The target is the transcriptional regulator SlyA from Alphaproteobacteria.

Target sequence: MNIAYPNVSVTMLVVDLARLLRRRFEAALADVETGLTAGEARTLFYVWRHPGQRQAALADIMFVEPMTLVGYLDSLEGSGLIKRCPDPKDKRAKLVELTPESNPLLERIGAALQSVRAKALEDIPEDDRAVLERLLQDMKDNLISEEGIGKRK

Starting minibinder sequence: GASPADVEVAARILESGILVKLFMSDLSPSARREYIEELRRLAERASGELREAITAVADYLEEHPNYFDAERVRRLLRLRRVAEEVVRSQ

Predicted complex (target, then binder):
Amino acid sequence: MNIAYPNVSVTMLVVDLARLLRRRFEAALADVETGLTAGEARTLFYVWRHPGQRQAALADIMFVEPMTLVGYLDSLEGSGLIKRCPDPKDKRAKLVELTPESNPLLERIGAALQSVRAKALEDIPEDDRAVLERLLQDMKDNLISEEGIGKRK
Amino acid sequence: GASPADVEVAARILESGILVKLFMSDLSPSARREYIEELRRLAERASGELREAITAVADYLEEHPNYFDAERVRRLLRLRRVAEEVVRSQ
């Protein structure tokens, strides 16, 4: 019954790839010499990926309990790697930003993650990588537009 | 002794996040060109080993547009180390 689910093969491949990549990224982060726990290193990476984001939104993005994230952010701020400040639009919310002191740790994290990327893209020609990137970006844009993230009210 | 220009260039490299982006990114062709141009501008203001380290990264990105390998990482790490030595030497 493979043909009964034609639209699932592409999207399920993306889901499967995400799970495989996440497992390898987590393993790479556990091995990197940053002085951070794996959870702290992962948190720092997500702050870099989502600059100026609210704590609650980061917890959602990372799929972690809010109190667990608060613990990581407390540790990172205590080490001078991030800053939190009140959201001007809602003083009860905190925005999370990197400090320049985080740059060397993020560089080591990036280096550790690159071996995973190199493995995933091994033997894929340059033109095919460019096409793949364009198509995945198009799929991402379709999903964002459907939810109204890029729309005015 | 490091010159004032070298200290300014090295500090910008360490603080601007350009190295983080180069370590983290699978670069699109337009982003790669933009980063190469910024590295070339920084190299023009630098001298000595700092200029050489910046140029080595820019040259590698230009010559190997879609490679992300151990050689790229080594050049980025050298650039970080040289920039740190320049800032510290003042």
């Amino acid at each position: 019954m493979n043909i009964a689910y034609p639209n699932v093969s592409v999207t399920m491949l993306v889901v499967d790839l995400a799970r495989l990549l996440r497992r390898r990224f987590e393993a790479a982060l556990a091995d990197v010499e940053t002085g951070l726990t794996a959870g702290e290193a992962r948190t720092l990476f997500y702050v870099w990926r989502h600059p100026g984001q609210r704590q609650a939104a980061l917890a959602d993005i990372m799929f972690v309990e809010p109190m667990t994230l608060v613990g990581y952010l407390d540790s990172l701020e205590g080490s001078g790697l991030i800053k939190r400040c009140p959201d001007p639009k809602d003083k009860r919310a905190k925005l999370v930003e990197l400090t320049p002191e985080s740059n060397p740790l993020l560089e080591r994290i990036g280096a550790a993650l690159q071996s995973v990327r190199a493995k995933a893209l091994e033997d894929i020609p340059e033109d095919d990588r460019a096409v793949l990137e364009r198509l995945l970006q198009d799929m991402k844009d379709n999903l964002i537009s459907e939810e109204g993230i890029g729309k005015r009210k | 002794g490091a010159s004032p220009a070298d200290v300014e260039v090295a500090a910008r490299i360490l603080e601007s996040g350009i190295l983080v982006k180069l370590f983290m990114s699978d670069l699109s062709p337009s982003a790669r060109r933009e980063y190469i141009e910024e590295l070339r501008r920084l190299a023009e203001r630098a001298s000595g080993e700092l200029r050489e380290a910046i140029t080595a990264v820019a040259d590698y990105l230009e010559e190997h547009p879609n490679y992300f390998d151990a050689e790229r990482v080594r050049r980025l790490l050298r650039l970080r180390r040289v920039a740190e030595e320049v800032v510290r030497s003042q």

All structures and mutation effects described here are computed, and none has been measured in an experiment.

## V20A/N66D

The first mutant combines V20A and N66D, and the predicted effect is strongly negative. In the parent, binder V20 on helix 2 nestles against target W48, N103 and L106, while the loop residue N66 rests against target E126. The mutant cannot be placed reliably on the target. Alanine may leave a hydrophobic gap, and aspartate may repel E126, but the two effects cannot be separated here.

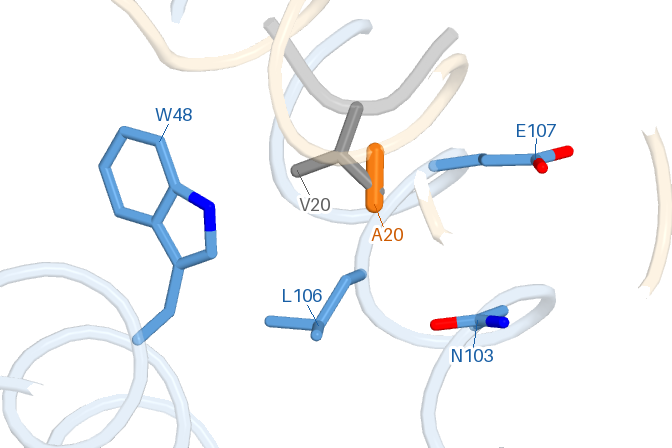
V20A beside target W48, N103, L106 and E107, with the old side chain gray, the new one orange and target residues blue. The close-ups each come from a single predicted structure, whose polar contacts are dashed; a bond that most other predictions lack is treated as absent in the text.

## R80Y

R80Y, also made on the starting design, is much less likely to bind, by the model. Binder R80 on helix 5 lies against target P104 and E107 and forms a salt bridge with the latter. Tyrosine has no positive charge to offer that glutamate, which may be why no convincing complex emerges.

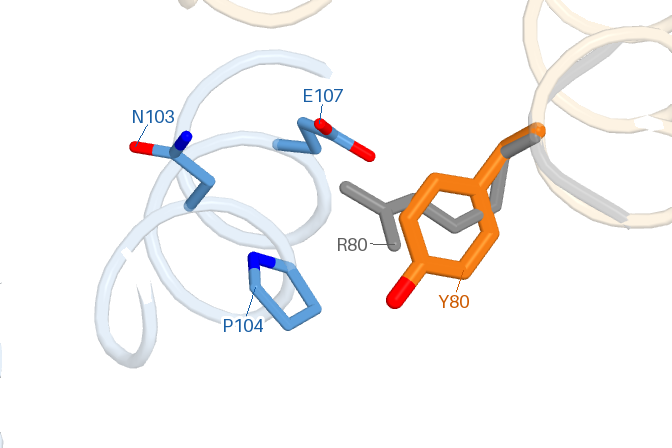
R80Y laid onto the parent's pose, near target N103, P104 and E107.

## L14H

On helix 1, L14H has a negative predicted effect. Histidine keeps leucine's backbone hydrogen bond to target N103 and adds contact with target P104. Elsewhere, however, binder R80 loses its salt bridge to target E107, a loss that plausibly outweighs the local gain. The starting design remains the parent.

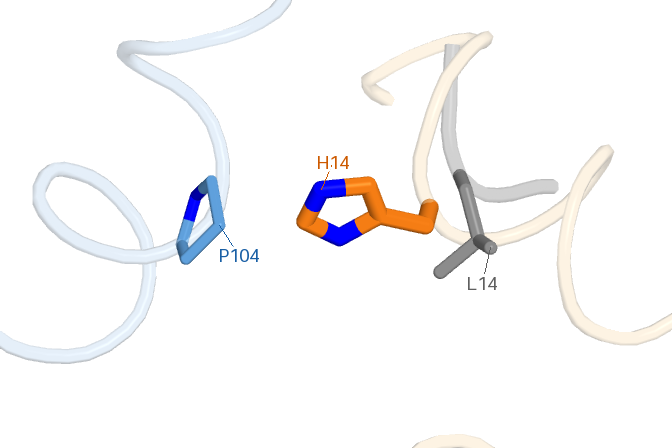
L14H next to target P104.

## E44A/F68A

The predicted effect of E44A/F68A is positive, and this mutant becomes the parent. Binder position 44 on helix 3 has no lasting contact with the target before or after. In the loop, F68 leans on target Q114, whereas A68 only grazes Q114 and A118. The bulky ring appears dispensable, but the contacts do not explain the gain, and neither mutation can be credited alone.

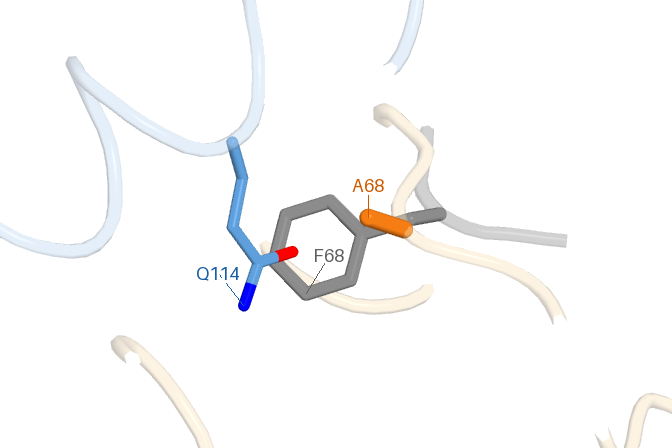
F68A next to target Q114.

## F23I

F23I makes the design more likely to bind, by the model, and is carried forward. On helix 2, F23 touches target E107, G110 and A111 and has a backbone hydrogen bond to Q114. Isoleucine keeps only the E107 and G110 contacts, and binder M24 loses touch with target I109. A more compact hydrophobic side chain may sit more comfortably against this target helix, even though it covers less of it.

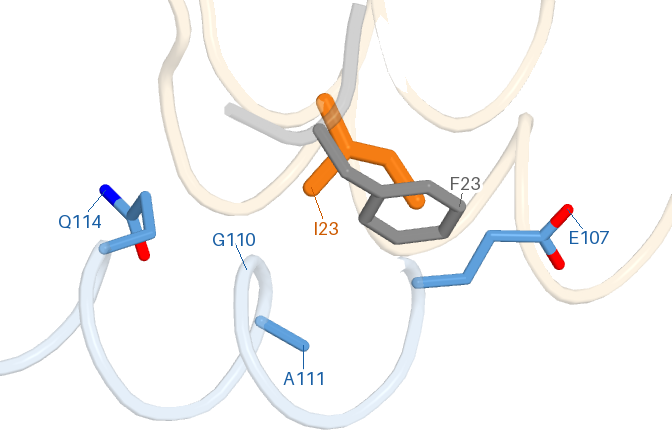
F23I facing target E107, G110, A111 and Q114.

## M24F

One residue along, M24F has a negative predicted effect. The parent's methionine fills a largely hydrophobic patch made of target F45, W48, L106 and G110. Phenylalanine reaches all of these plus I109, so the contacts alone do not account for the drop. Perhaps a flexible chain follows this surface better than a rigid ring does. M24 stays.

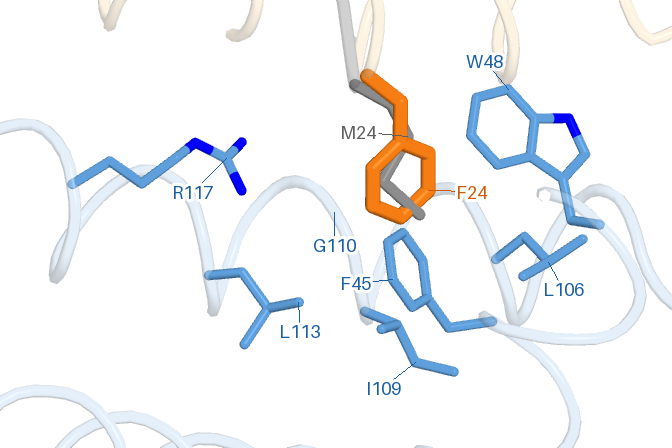
M24F among target residues including F45, W48, L106, I109 and G110.

## E15S

With E15S, predicted binding is essentially unchanged. Binder E15 on helix 1 touches target P100 and makes a backbone hydrogen bond to target N103. Serine gives up the P100 contact and retains the bond, suggesting that the glutamate side chain contributes little. The parent keeps E15.

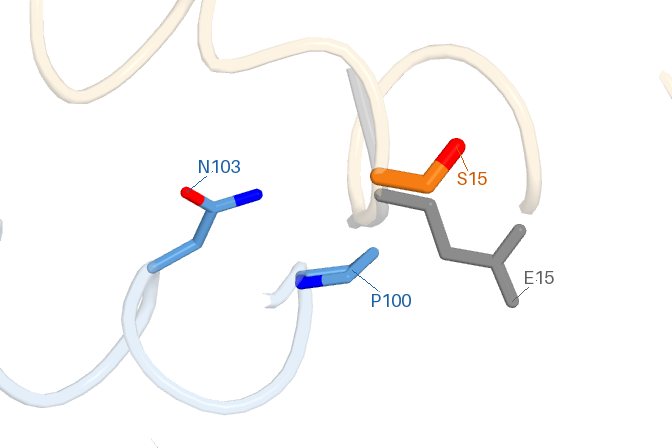
E15S beside target P100 and N103.

## E15P

At the same position, E15P is far less likely to bind, by the model. No dependable bound structure is found, so the fate of the contacts with target P100 and N103 is unknown. Proline lacks an amide hydrogen and restricts the backbone. Since serine is tolerated, the likely problem is a distortion of helix 1 where it meets N103.

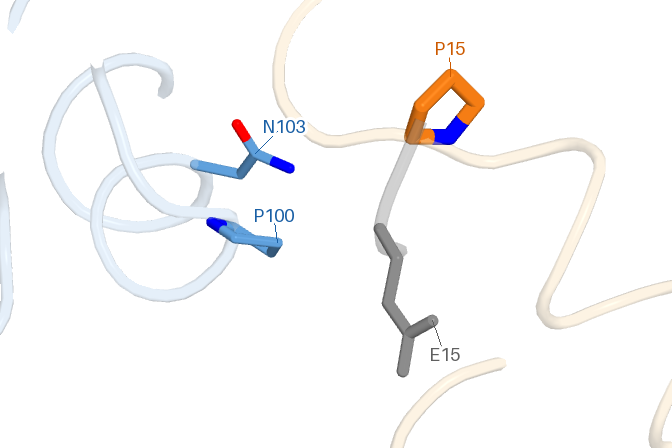
E15P laid onto the parent's pose, beside target P100 and N103.

## I23H/R80Y

Pairing I23H with R80Y gives a strongly negative predicted effect. Binder I23 normally meets target E107 and G110, and R80 pairs with E107, but this mutant has no well-defined position on the target. R80Y was already very damaging alone and could account for the result, so we learn little about histidine at 23.

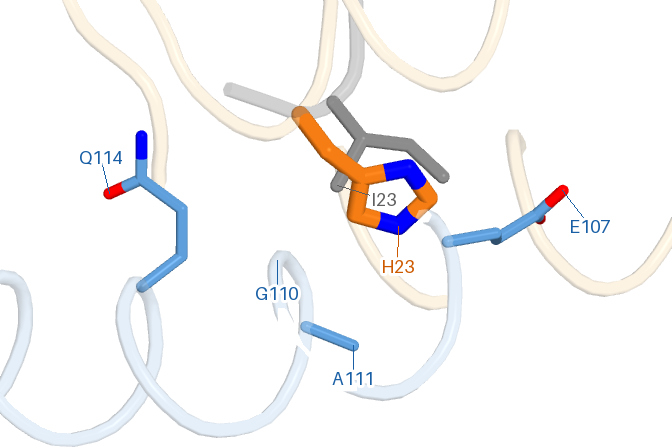
I23H facing target E107, G110, A111 and Q114.

## P65R

The loop mutation P65R is about neutral in the prediction. Proline and arginine both merely brush target E126, and the new positive charge forms no salt bridge with it. Binder Y67 gains a hydrogen bond to the backbone of E126, with no evident benefit overall. The parent retains P65.

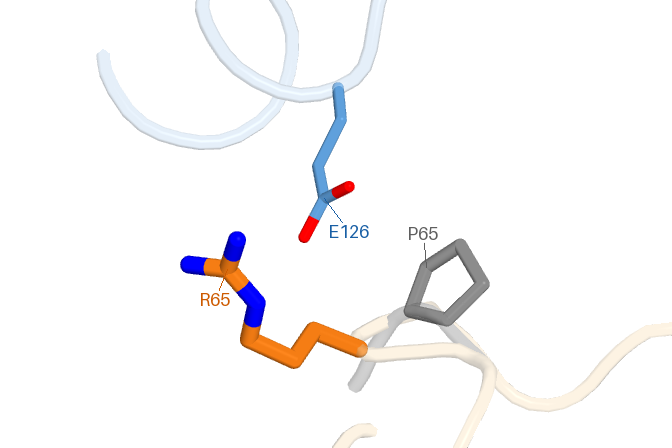
P65R near target E126.

## R80E

By the model, R80E leaves the design much less likely to bind. Glutamate still touches target E107, but the contact with target P104 is gone, and the salt bridge gives way to negative charges sitting close together. Along with R80Y, this suggests that position 80 needs to complement the charge of E107 as well as reach it.

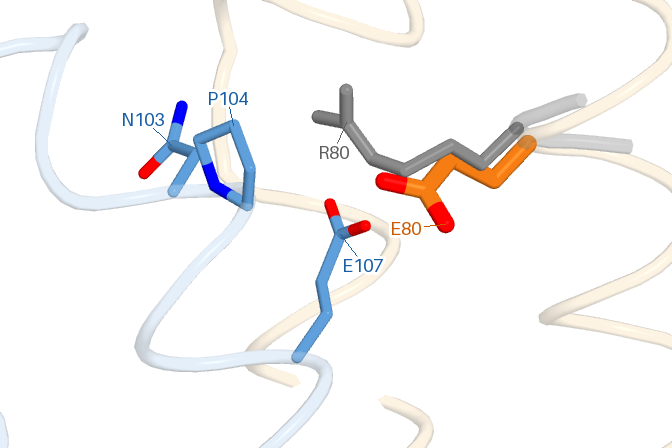
R80E with target N103, P104 and E107.

## D69Q

For D69Q, the predicted effect is negative. The binder's loop aspartate only skims target Q114, while the longer, neutral glutamine settles against both Q114 and A118. That extra contact offers no clear explanation for the decline, and D69 stays in the parent.

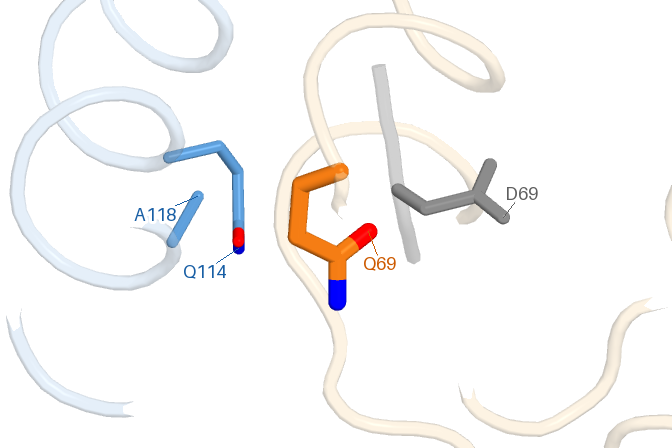
D69Q beside target Q114 and A118.

## V20L

V20L has a large negative predicted effect. In the current parent, valine fits among target W48, N103, L106 and E107. Leucine loses N103, and binder M24 loses its contact with target L106. A new salt bridge from binder D26 to target R117 and a backbone hydrogen bond from binder A68 to target Q114 do not compensate. The longer side chain probably shifts how helix 2 sits on the hydrophobic patch.

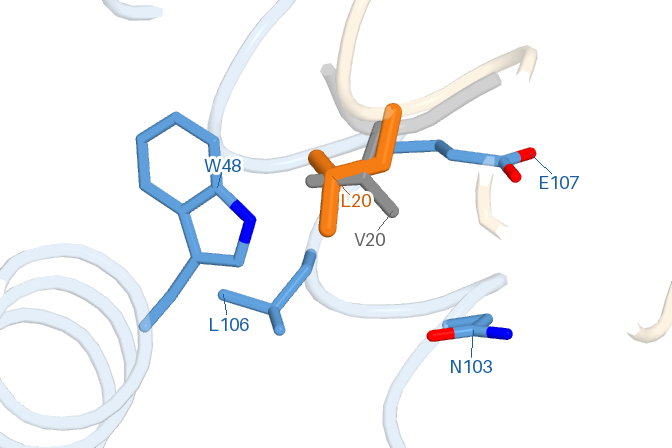
V20L among target W48, N103, L106 and E107.

## L14H on the current parent

L14H is now added on top of F23I/E44A/F68A, and its predicted effect is positive, making this mutant the parent. Histidine preserves the backbone hydrogen bond to target N103 and lies against both target P100 and P104. Binder E15 loses its own bond to N103, and R80 no longer presses against target E107, although their salt bridge survives.

That surviving bridge, together with the reach to P100, may explain why a mutation that hurt the starting design helps here. The effect of a side chain can depend on the rest of the sequence.

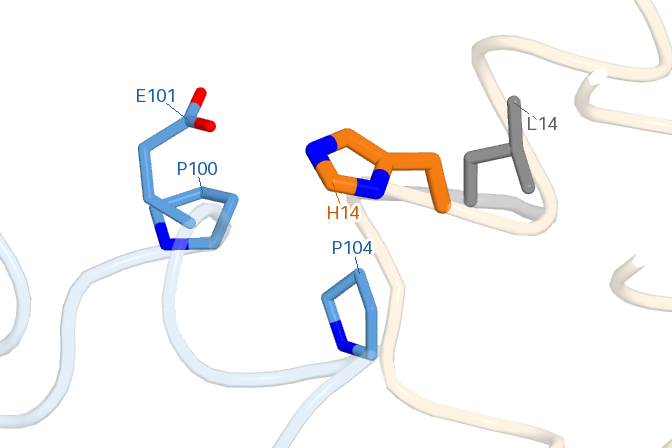
L14H beside target P100, E101 and P104.

## R80Y on the current parent

When R80Y is made in this background, the predicted effect is again strongly negative. The parent's arginine touches target P104 and pairs with E107, while the tyrosine mutant yields no trustworthy complex. The added contacts of binder H14 apparently cannot substitute for that charge pair.

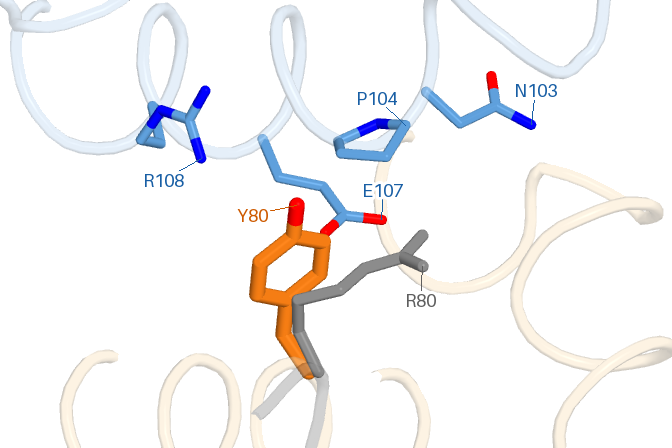
R80Y laid onto the parent's pose, near target N103, P104, E107 and R108.

## H14V

The H14V mutant is much less likely to bind, by the model. Valine holds the backbone hydrogen bond to target N103, and binder E15 regains its own, but position 14 no longer touches target P100 or P104. Leucine also missed those prolines, which suggests that histidine's advantage comes from laying its flat ring against them. H14 stays.

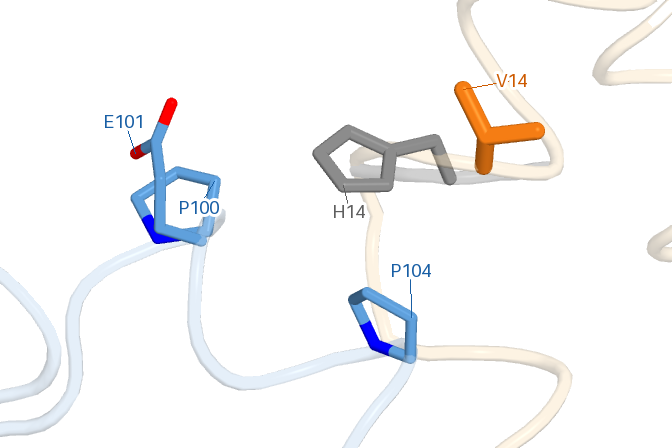
H14V beside target P100, E101 and P104.

## Y67D/R80F

Together, Y67D and R80F have a strongly negative predicted effect. In the parent, loop residue Y67 rests on target E126 and R129, and R80 bridges to target E107. The mutant's placement is uncertain. Aspartate would replace a broad ring with a negative charge near E126, and phenylalanine cannot form a salt bridge, so either or both could be responsible.

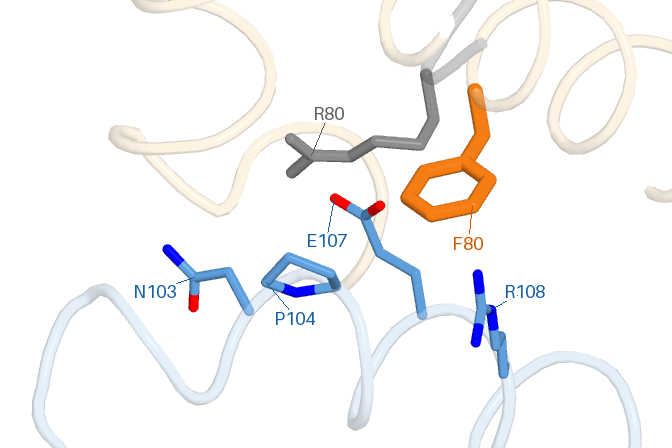
R80F with target N103, P104, E107 and R108.

## L19K

L19K on helix 2 makes binding far less likely, by the model. Leucine sits against target E107, so a lysine might seem a natural partner, yet no reliable bound arrangement is predicted. Leucine may supply a nonpolar surface for the glutamate's carbon chain, or help hold the binder's helices together, and a charge would suit neither role.

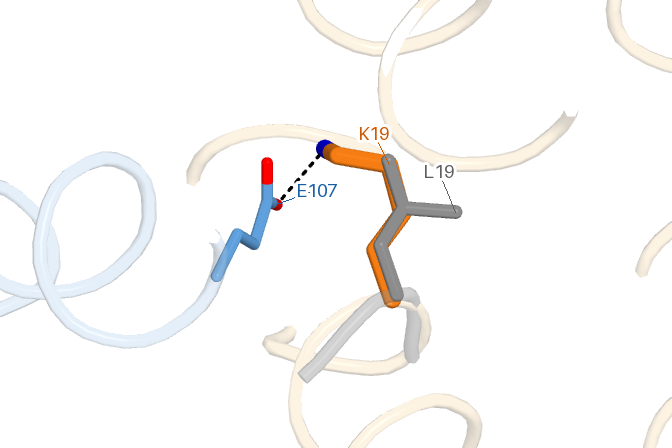
L19K next to target E107.

## What SlyA wants from a binder

The best design overall carries L14H/F23I/E44A/F68A. By the model, it is much more likely to bind than the starting design, and its interface is predicted with confidence.

Final sequence: GASPADVEVAARIHESGILVKLIMSDLSPSARREYIEELRRLAARASGELREAITAVADYLEEHPNYADAERVRRLLRLRRVAEEVVRSQ

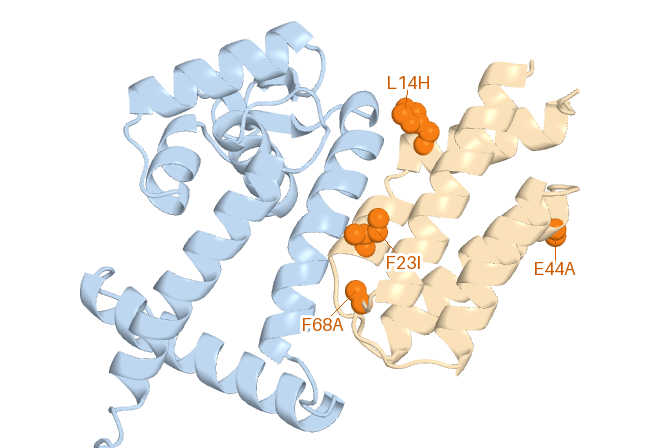
The final complex, with the target pale blue, the binder pale orange and the side chains that differ from the start as orange spheres.

The predictions favor a closely fitted hydrophobic face on binder helix 2. Valine at 20 and flexible methionine at 24 cover the patch around target W48 and L106, leucine at 19 meets target E107, and isoleucine at 23 lies against E107 and G110. They also favor arginine at 80, paired with target E107, and histidine at 14 against target P100 and P104, in a background where that salt bridge holds. Binder Y67 on target E126 and R129, V73 on A111 and Q114, and L77 on E107 complete the modelled interface, though none is tested alone.

The predictions tolerate serine at binder position 15, arginine at 65, and alanines together at 44 and 68. They argue against replacing R80, enlarging V20 to leucine, placing phenylalanine at 23 or 24, and introducing valine at 14, proline at 15, lysine at 19 or glutamine at 69. On this surface, they favor a snug fit and an intact charge pair over simply touching more of the target.